Client: My target is a LAGLIDADG homing endonuclease domain-containing protein from Hadesarchaea archaeon B3_Hades, and my design is a two-helix minibinder of 81 residues.

Target: MKALTGYEQGFLEGVIDGEGHLYAYESRQQKKWTHWHVGLSIANNSKKLLEKVEQIVGKGSWICKNGKSWELRYSSNTLRWLLPQLNLIVNREKKEKILKILSILKHGRNRFTPSYDNRIRAILSIKSP

Starting binder: HLRKEYEKDLKKVIKKFNKLDKIQQKIEKEIKKLEKEVEANPGDKKLERRLERYQKIQSRMSYMLMDMQDLIDSYKDAINQ

Predicted complex (target, then binder):
Amino acid sequence: MKALTGYEQGFLEGVIDGEGHLYAYESRQQKKWTHWHVGLSIANNSKKLLEKVEQIVGKGSWICKNGKSWELRYSSNTLRWLLPQLNLIVNREKKEKILKILSILKHGRNRFTPSYDNRIRAILSIKSP
Amino acid sequence: HLRKEYEKDLKKVIKKFNKLDKIQQKIEKEIKKLEKEVEANPGDKKLERRLERYQKIQSRMSYMLMDMQDLIDSYKDAINQ
Repeated sequence: MKALTGYEQGFLEGVIDGEGHLYAYESRQQKKWTHWHVGLSIANNSKKLLEKVEQIVGKGSWICKNGKSWELRYSSNTLRWLLPQLNLIVNREKKEKILKILSILKHGRNRFTPSYDNRIRAILSIKSP
Repeated sequence: HLRKEYEKDLKKVIKKFNKLDKIQQKIEKEIKKLEKEVEANPGDKKLERRLERYQKIQSRMSYMLMDMQDLIDSYKDAINQ
């Protein structure tokens, strides 16, 4: 866990609002359990920009090339400590939804069950299966 | 009851994670080799396509490994509830 400086916060806020994508999706690979992957994807033509993010935030996914751009991702473990420190403008609503989901996922032995899945779908405003 | 099922599933995910991690290490090594070959042979489209294909595989593997680590952590948290 890391407390960001004001400079680091401002840099990350600009990068994430400009180049980032906050996402949540379910995993269907385990037939008896549903789990939700929550993450942040940052894409840019400059690998060096992503390496700077990595220097501040720490390791996420490998920085991998896809066509002309590079991509770096962070999962729920990082977002739990990172997102509360960031004042996002473009992504403010999505950040708030992601933090609610992360709170649900942290506190329940039943986190893989239909009850938790339905709560997460409600936060995302998508229909339950 | 649930704890025992989670522990069983956790062992399976850890085993799969370790297998994929070894494969990713081999892919990373091949990508580094291909990067040098492409740099030494500018304009070789066969090498460029091969590198791009391995980069796409590495990207998918990186997502899978990161997601599996998150799942492993989630199982551990659920077991300790």

Where do they meet?

Consultant: Along the target's strands bearing Trp33, His37, Trp62 and Arg73, and its loop from Gly108 to Phe112. Every structure and outcome here is predicted, with no binding measurements behind it.

Client: Take Asp9Gln, Ser59Leu, Leu71Val and Gln81Trp together. On the target, Asp9 bonds to Lys32 and Trp33, Ser59 grazes Cys64, Leu71 meets His35 and Phe112, and Gln81 meets Gly108 and Arg109.

Consultant: This candidate ranks about level, so the start remains the parent sequence. Leu59 adds packing on the target's strands, while the Lys32 salt bridge and position 71's contact with Phe112 disappear. Those effects may cancel.

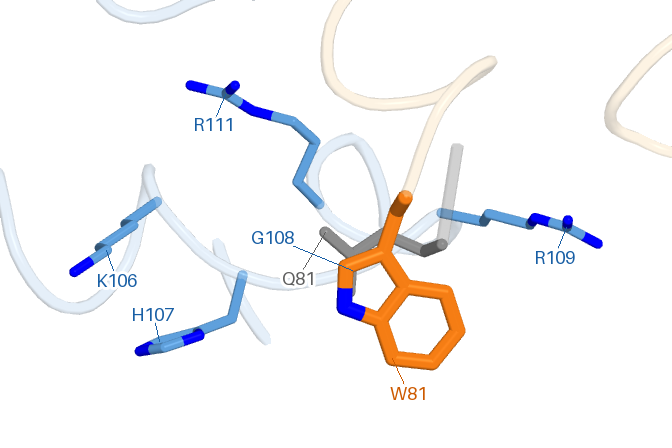
Gln81Trp beside target Gly108 and Arg109, with the old side chain gray, the new orange and target residues blue. Dashes in these pictures mark polar contacts in a single prediction; the text follows the consensus of the predictions, so the two can differ.

Client: What about Gln24Phe with Tyr63Arg? Gln24 rests on target Trp62; Tyr63 hydrogen-bonds to target Glu71 and lies against Arg73.

Consultant: The pair brings a predicted gain and becomes the parent sequence. Phe24 covers target Trp62 and Cys64, while Arg63 stays against Arg73 despite their like charges. Aromatic packing may help, but neither mutation is tested alone.

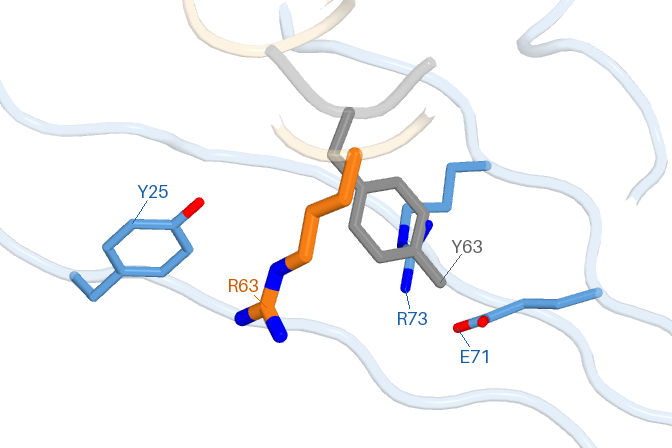
Tyr63Arg near target Glu71 and Arg73.

Client: And Ser59Leu alone? The serine only brushes target Cys64, Lys65, Asn66 and Glu71.

Consultant: It ranks better and is carried forward. Leucine packs against Cys64, Asn66 and Glu71, probably filling space that serine leaves open.

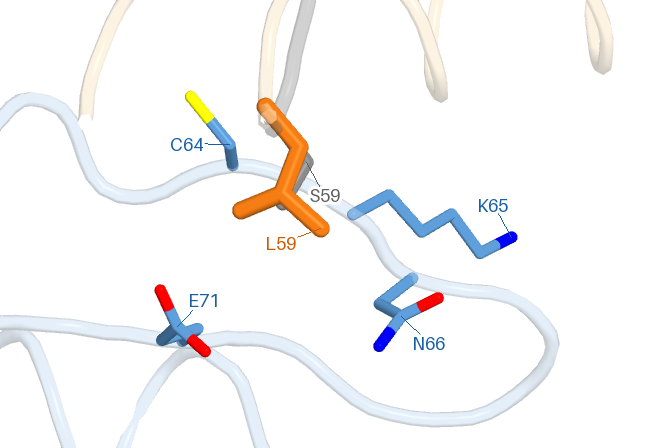
Ser59Leu among target Cys64, Asn66 and Glu71.

Client: Does Gln81Asn matter? This terminal residue touches target Gly108, and its backbone hydrogen-bonds to Arg109.

Consultant: No real change is predicted, and Gln81 stays. Both contacts survive, plausibly because neither needs the longer side chain.

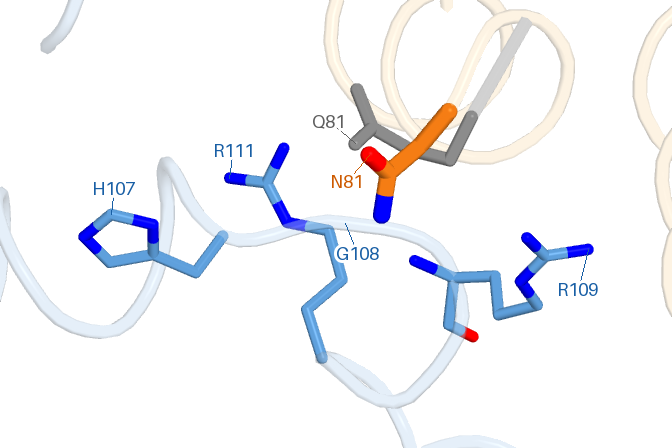
Gln81Asn by target Gly108 and Arg109.

Client: Consider Asp9Ala, Glu28Gln, Gln55Tyr and Met66Leu. On the target, Asp9 touches Gln30 and Trp33, Glu28 has no steady partner, Gln55 meets Lys65, and Met66 spans Gly60, Ser61 and Arg73 through Ser75.

Consultant: The set is computed to be favorable, making it the new parent sequence. Ala9 keeps Gln30, Gln28 reaches target Trp62, Tyr55 lies on Lys65, and Leu66 retains all but Gly60. Binder Ser62 also hydrogen-bonds to Trp62's backbone. A snugger fit is plausible, though no single mutation can be credited.

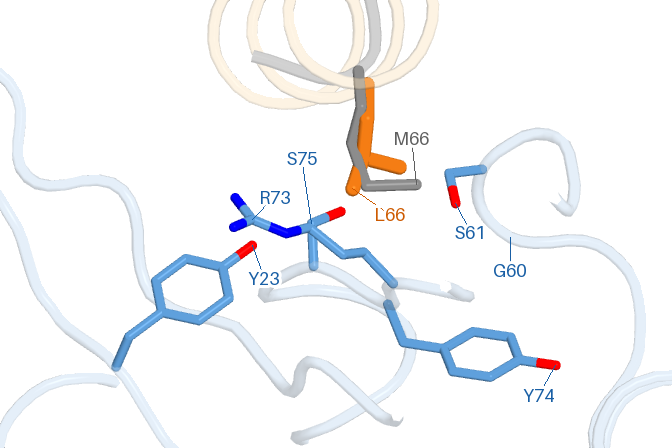
Met66Leu against target Ser61, Arg73, Tyr74 and Ser75.

Client: How about Arg3Lys? Arg3 sits close to target Arg109, another positive charge.

Consultant: The ranking holds steady, so it isn't adopted. Lysine packs on Arg109 but presumably preserves any repulsion.

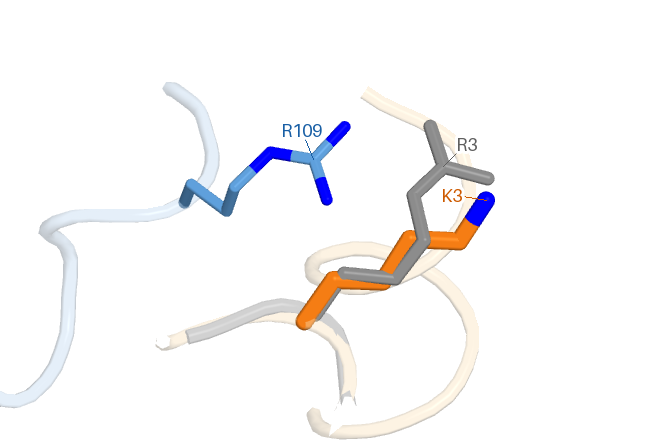
Arg3Lys next to target Arg109.

Client: And Ile79Val, where isoleucine hardly reaches target Arg109?

Consultant: That is computed to be neutral, and Ile79 remains. The binder's backbone at 78 and 79 now hydrogen-bonds to Arg109, while its Leu2 loses that residue, perhaps an even trade.

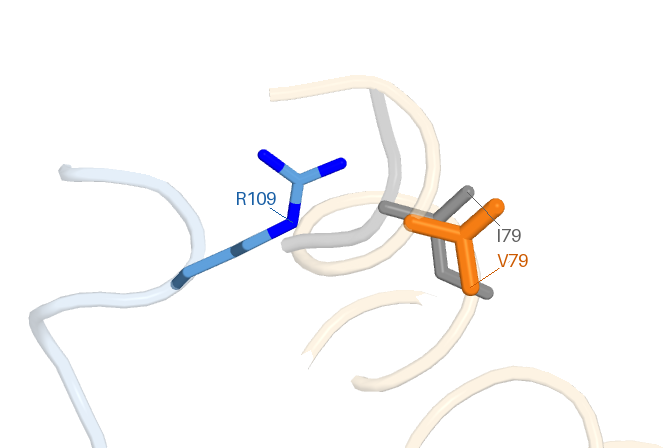
Ile79Val near target Arg109.

Client: Suppose we combine Glu5Tyr and Asp67Asn. Glu5 forms a salt bridge with target Lys32 and touches Trp33; Asp67 hydrogen-bonds to target Tyr25 and touches His37.

Consultant: A predicted loss rules the pair out. Tyr5 hydrogen-bonds to target Gln30 and Trp33, and Asn67 keeps both partners, but binder Leu2 and Tyr6 stop packing on target Arg109. That loosening, or the charge removed at 67, could be responsible.

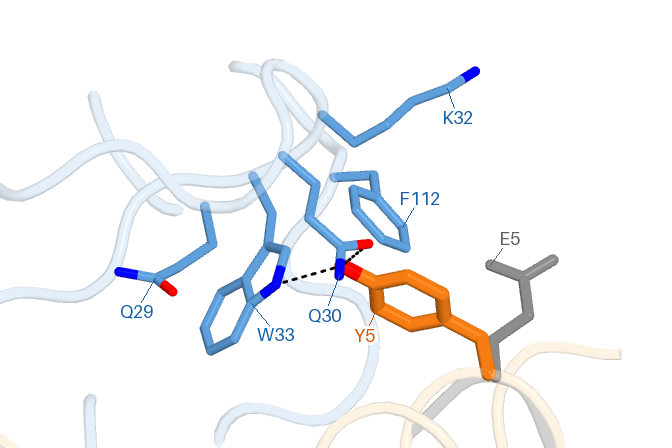
Glu5Tyr near target Gln30, Lys32 and Trp33.

Client: What of Ile27Val with Gln81Asn? Ile27 has no lasting target contact, while Gln81 now engages target Lys106, Gly108 and Arg109.

Consultant: They rank alongside the parent sequence, which stands. Val27 stays clear of the target and Asn81 merely skims Arg109, suggesting the terminal contacts contribute little.

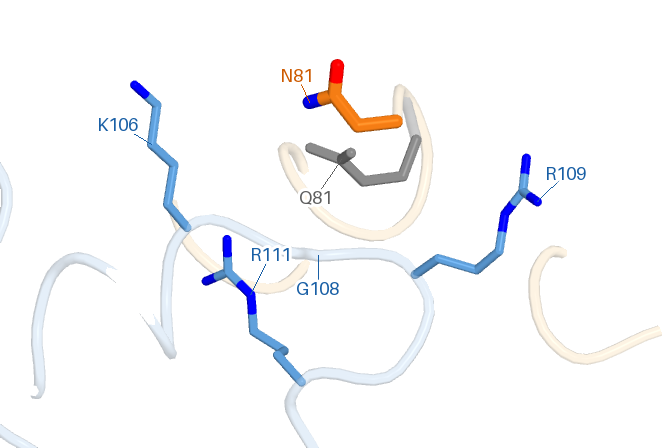
Gln81Asn near target Lys106, Gly108 and Arg109.

Client: Next come Glu5Gln and Tyr75Arg. Glu5 has those Lys32 and Trp33 contacts, and Tyr75 packs on target Trp33 and Phe112.

Consultant: This candidate ranks worse and is dropped. Gln5 loses steady contact, and Arg75 trades both aromatic partners for a hydrogen bond to target Asn110. Losing the ring packing is a likely cost, though the mutations aren't separated.

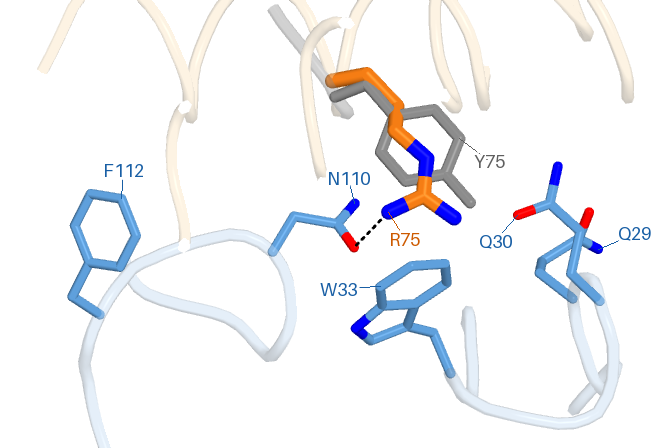
Tyr75Arg near target Trp33, Asn110 and Phe112.

Client: Try Gln28Gly, Asp70Glu, Ala78Leu and Ile79Glu. On the target, Gln28 touches Trp62, Asp70 hydrogen-bonds to His35, His37 and Ser76, and Ala78 and Ile79 graze the Arg109 loop.

Consultant: The combination is computed to be unfavorable and is discarded. Gly28 and Glu79 have no steady partners, Leu78 meets target Gly108 and Arg109, and Glu70 gains bonds to the target's backbone but loses His35. Binder Tyr75 also leaves target Phe112. Glycine may weaken the helix, but the blame can't be assigned.

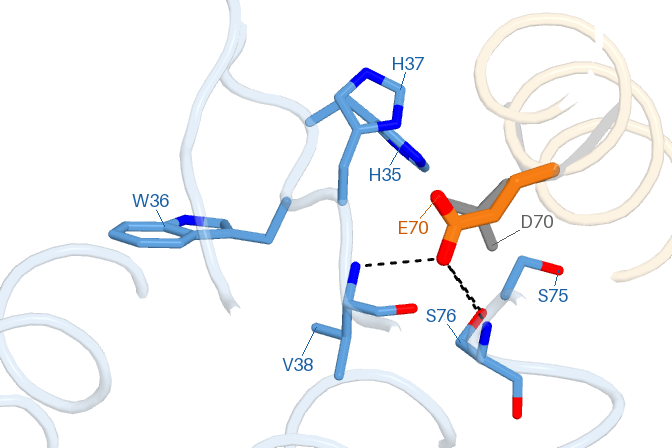
Asp70Glu among target His35, His37 and Ser76.

Client: What happens with Arg63Asn and Asp73Val? Arg63 now forms a salt bridge with target Glu71 beside Arg73, and binder Asp73 hydrogen-bonds to target Asn77.

Consultant: They rank worse, so both are left behind. Asn63 still touches Arg73 but cannot form the salt bridge, and Val73 hardly meets Asn77. Either missing polar link could explain it.

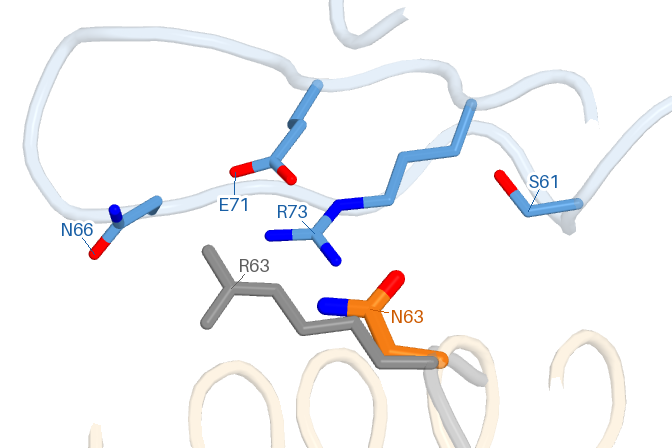
Arg63Asn beside target Glu71 and Arg73.

Client: And Glu5Arg alone, reversing the charge that pairs with target Lys32 next to Trp33?

Consultant: Neither gain nor loss is predicted, and Glu5 stays. Arginine keeps the Trp33 packing without the salt bridge. That bridge therefore looks dispensable, and an unlikely sole cause of the earlier losses involving this position.

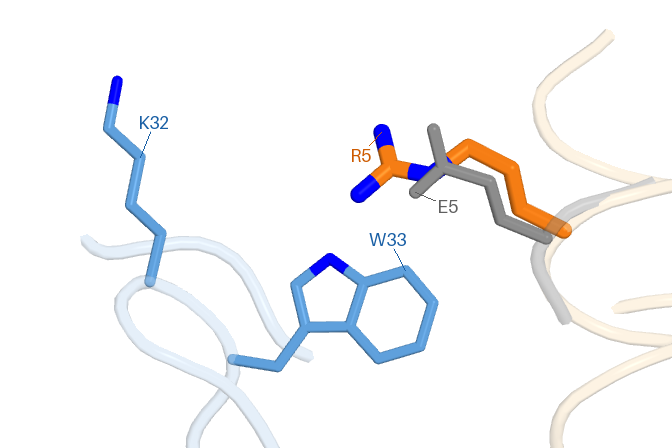
Glu5Arg by target Lys32 and Trp33.

Client: How do Tyr55Phe and Leu66Trp fare? Tyr55 lies on target Lys65, and Leu66 on target Ser61 and Arg73 through Ser75.

Consultant: They bring a predicted loss and aren't kept. Phe55 retains Lys65 and Trp66 adds target Gly60, but binder Ser62 loses its bond to target Trp62's backbone. The bulky tryptophan may nudge the helix out of place.

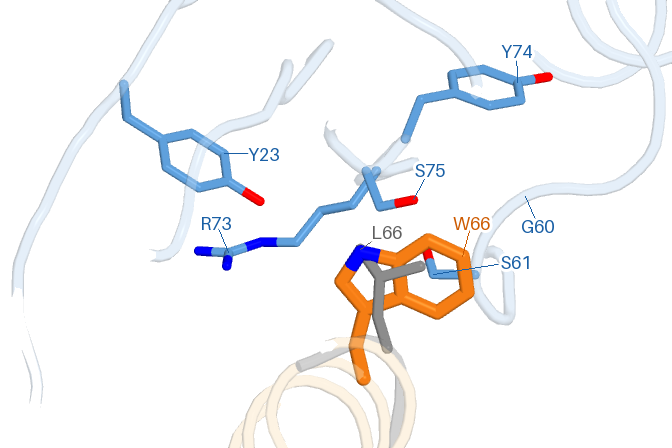
Leu66Trp against target Gly60, Ser61, Arg73 and Ser75.

Client: Now take Gln28Trp, Tyr55Lys, Leu71Tyr and Gln81Glu. On the target, the old residues touch Trp62, Lys65, Gln29 with His35, and the stretch around Gly108, respectively.

Consultant: This candidate ranks far worse and is set aside. The binder adopts a different pose: Trp28 meets target Gly6 and Gln9, Lys55 pairs with target Glu13, and Tyr71 and Glu81 lack steady contacts. Added bulk and altered charges may together spoil the original fit.

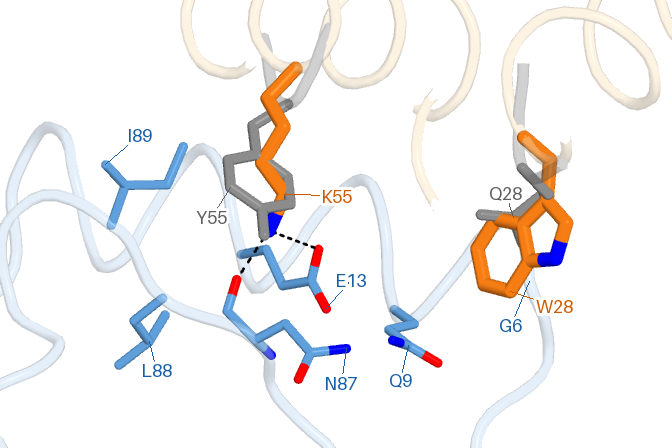
Tyr55Lys and Gln28Trp near target Gly6, Gln9 and Glu13, with the old binder laid onto the new pose.

Client: What about Leu59Asn with Ala78Leu? Leu59 packs on target Cys64, Asn66 and Glu71, while Ala78 skims the Arg109 loop.

Consultant: These are computed to be unfavorable, leaving the parent sequence in place. Asn59 keeps Cys64 and hydrogen-bonds to Glu71 but loses Asn66. Leu78 presses on target Arg111 and Phe112, and binder Tyr6 loses its bond to Arg109's backbone. Reduced packing at 59 fits the earlier leucine result, although Leu78 may contribute.

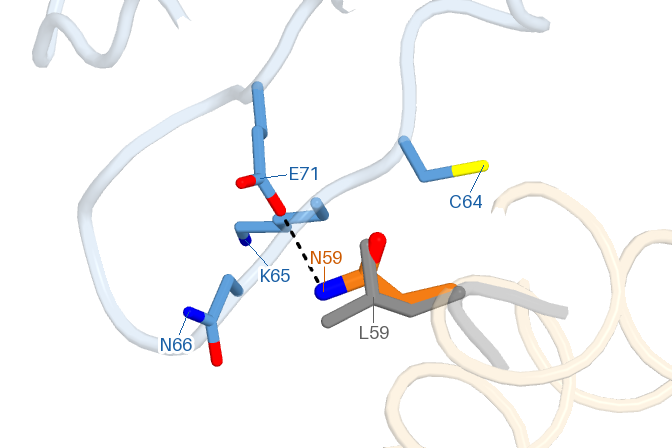
Leu59Asn among target Cys64, Asn66 and Glu71.

Client: Which design comes out best overall?

Consultant: The one carrying Asp9Ala, Gln24Phe, Glu28Gln, Gln55Tyr, Ser59Leu, Tyr63Arg and Met66Leu. It ranks far better than the start, with a confidently predicted interface.

Final binder: HLRKEYEKALKKVIKKFNKLDKIFQKIQKEIKKLEKEVEANPGDKKLERRLERYYKIQLRMSRMLLDMQDLIDSYKDAINQ

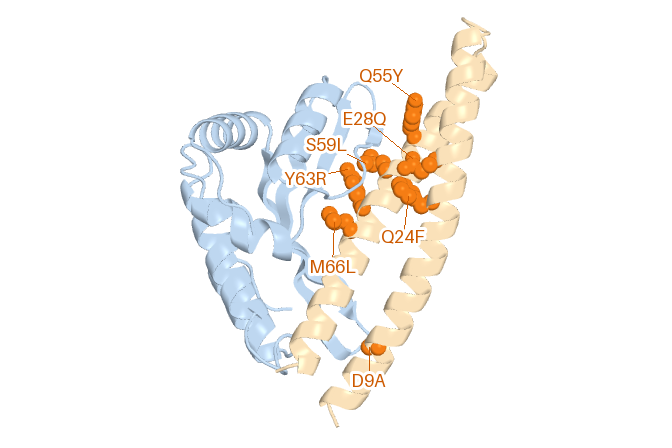
The final complex, with the target pale blue, the binder pale orange and side chains that differ from the start as orange spheres.

Client: So what does this target want from a binder?

Consultant: The predictions most clearly favor leucine at binder position 59, against target Cys64, Asn66 and Glu71, the only gain isolated to one mutation. Combined mutations support an aromatic at 24 over target Trp62, tyrosine at 55 on target Lys65, arginine at 63 reaching target Glu71, and a medium-sized hydrophobic residue at 66.

They also favor keeping binder Tyr6 and Tyr75 against target Trp33 and Phe112, and binder Asp67, Asp70 and Asp73 hydrogen-bonded to target Tyr25, His37 and Asn77, respectively. Binder positions 3, 5 and 81 tolerate some change. Tryptophan at 66, leucine at 78, arginine at 75, and glycine or tryptophan at 28 appear only in combinations that rank worse, so the predictions favor avoiding them.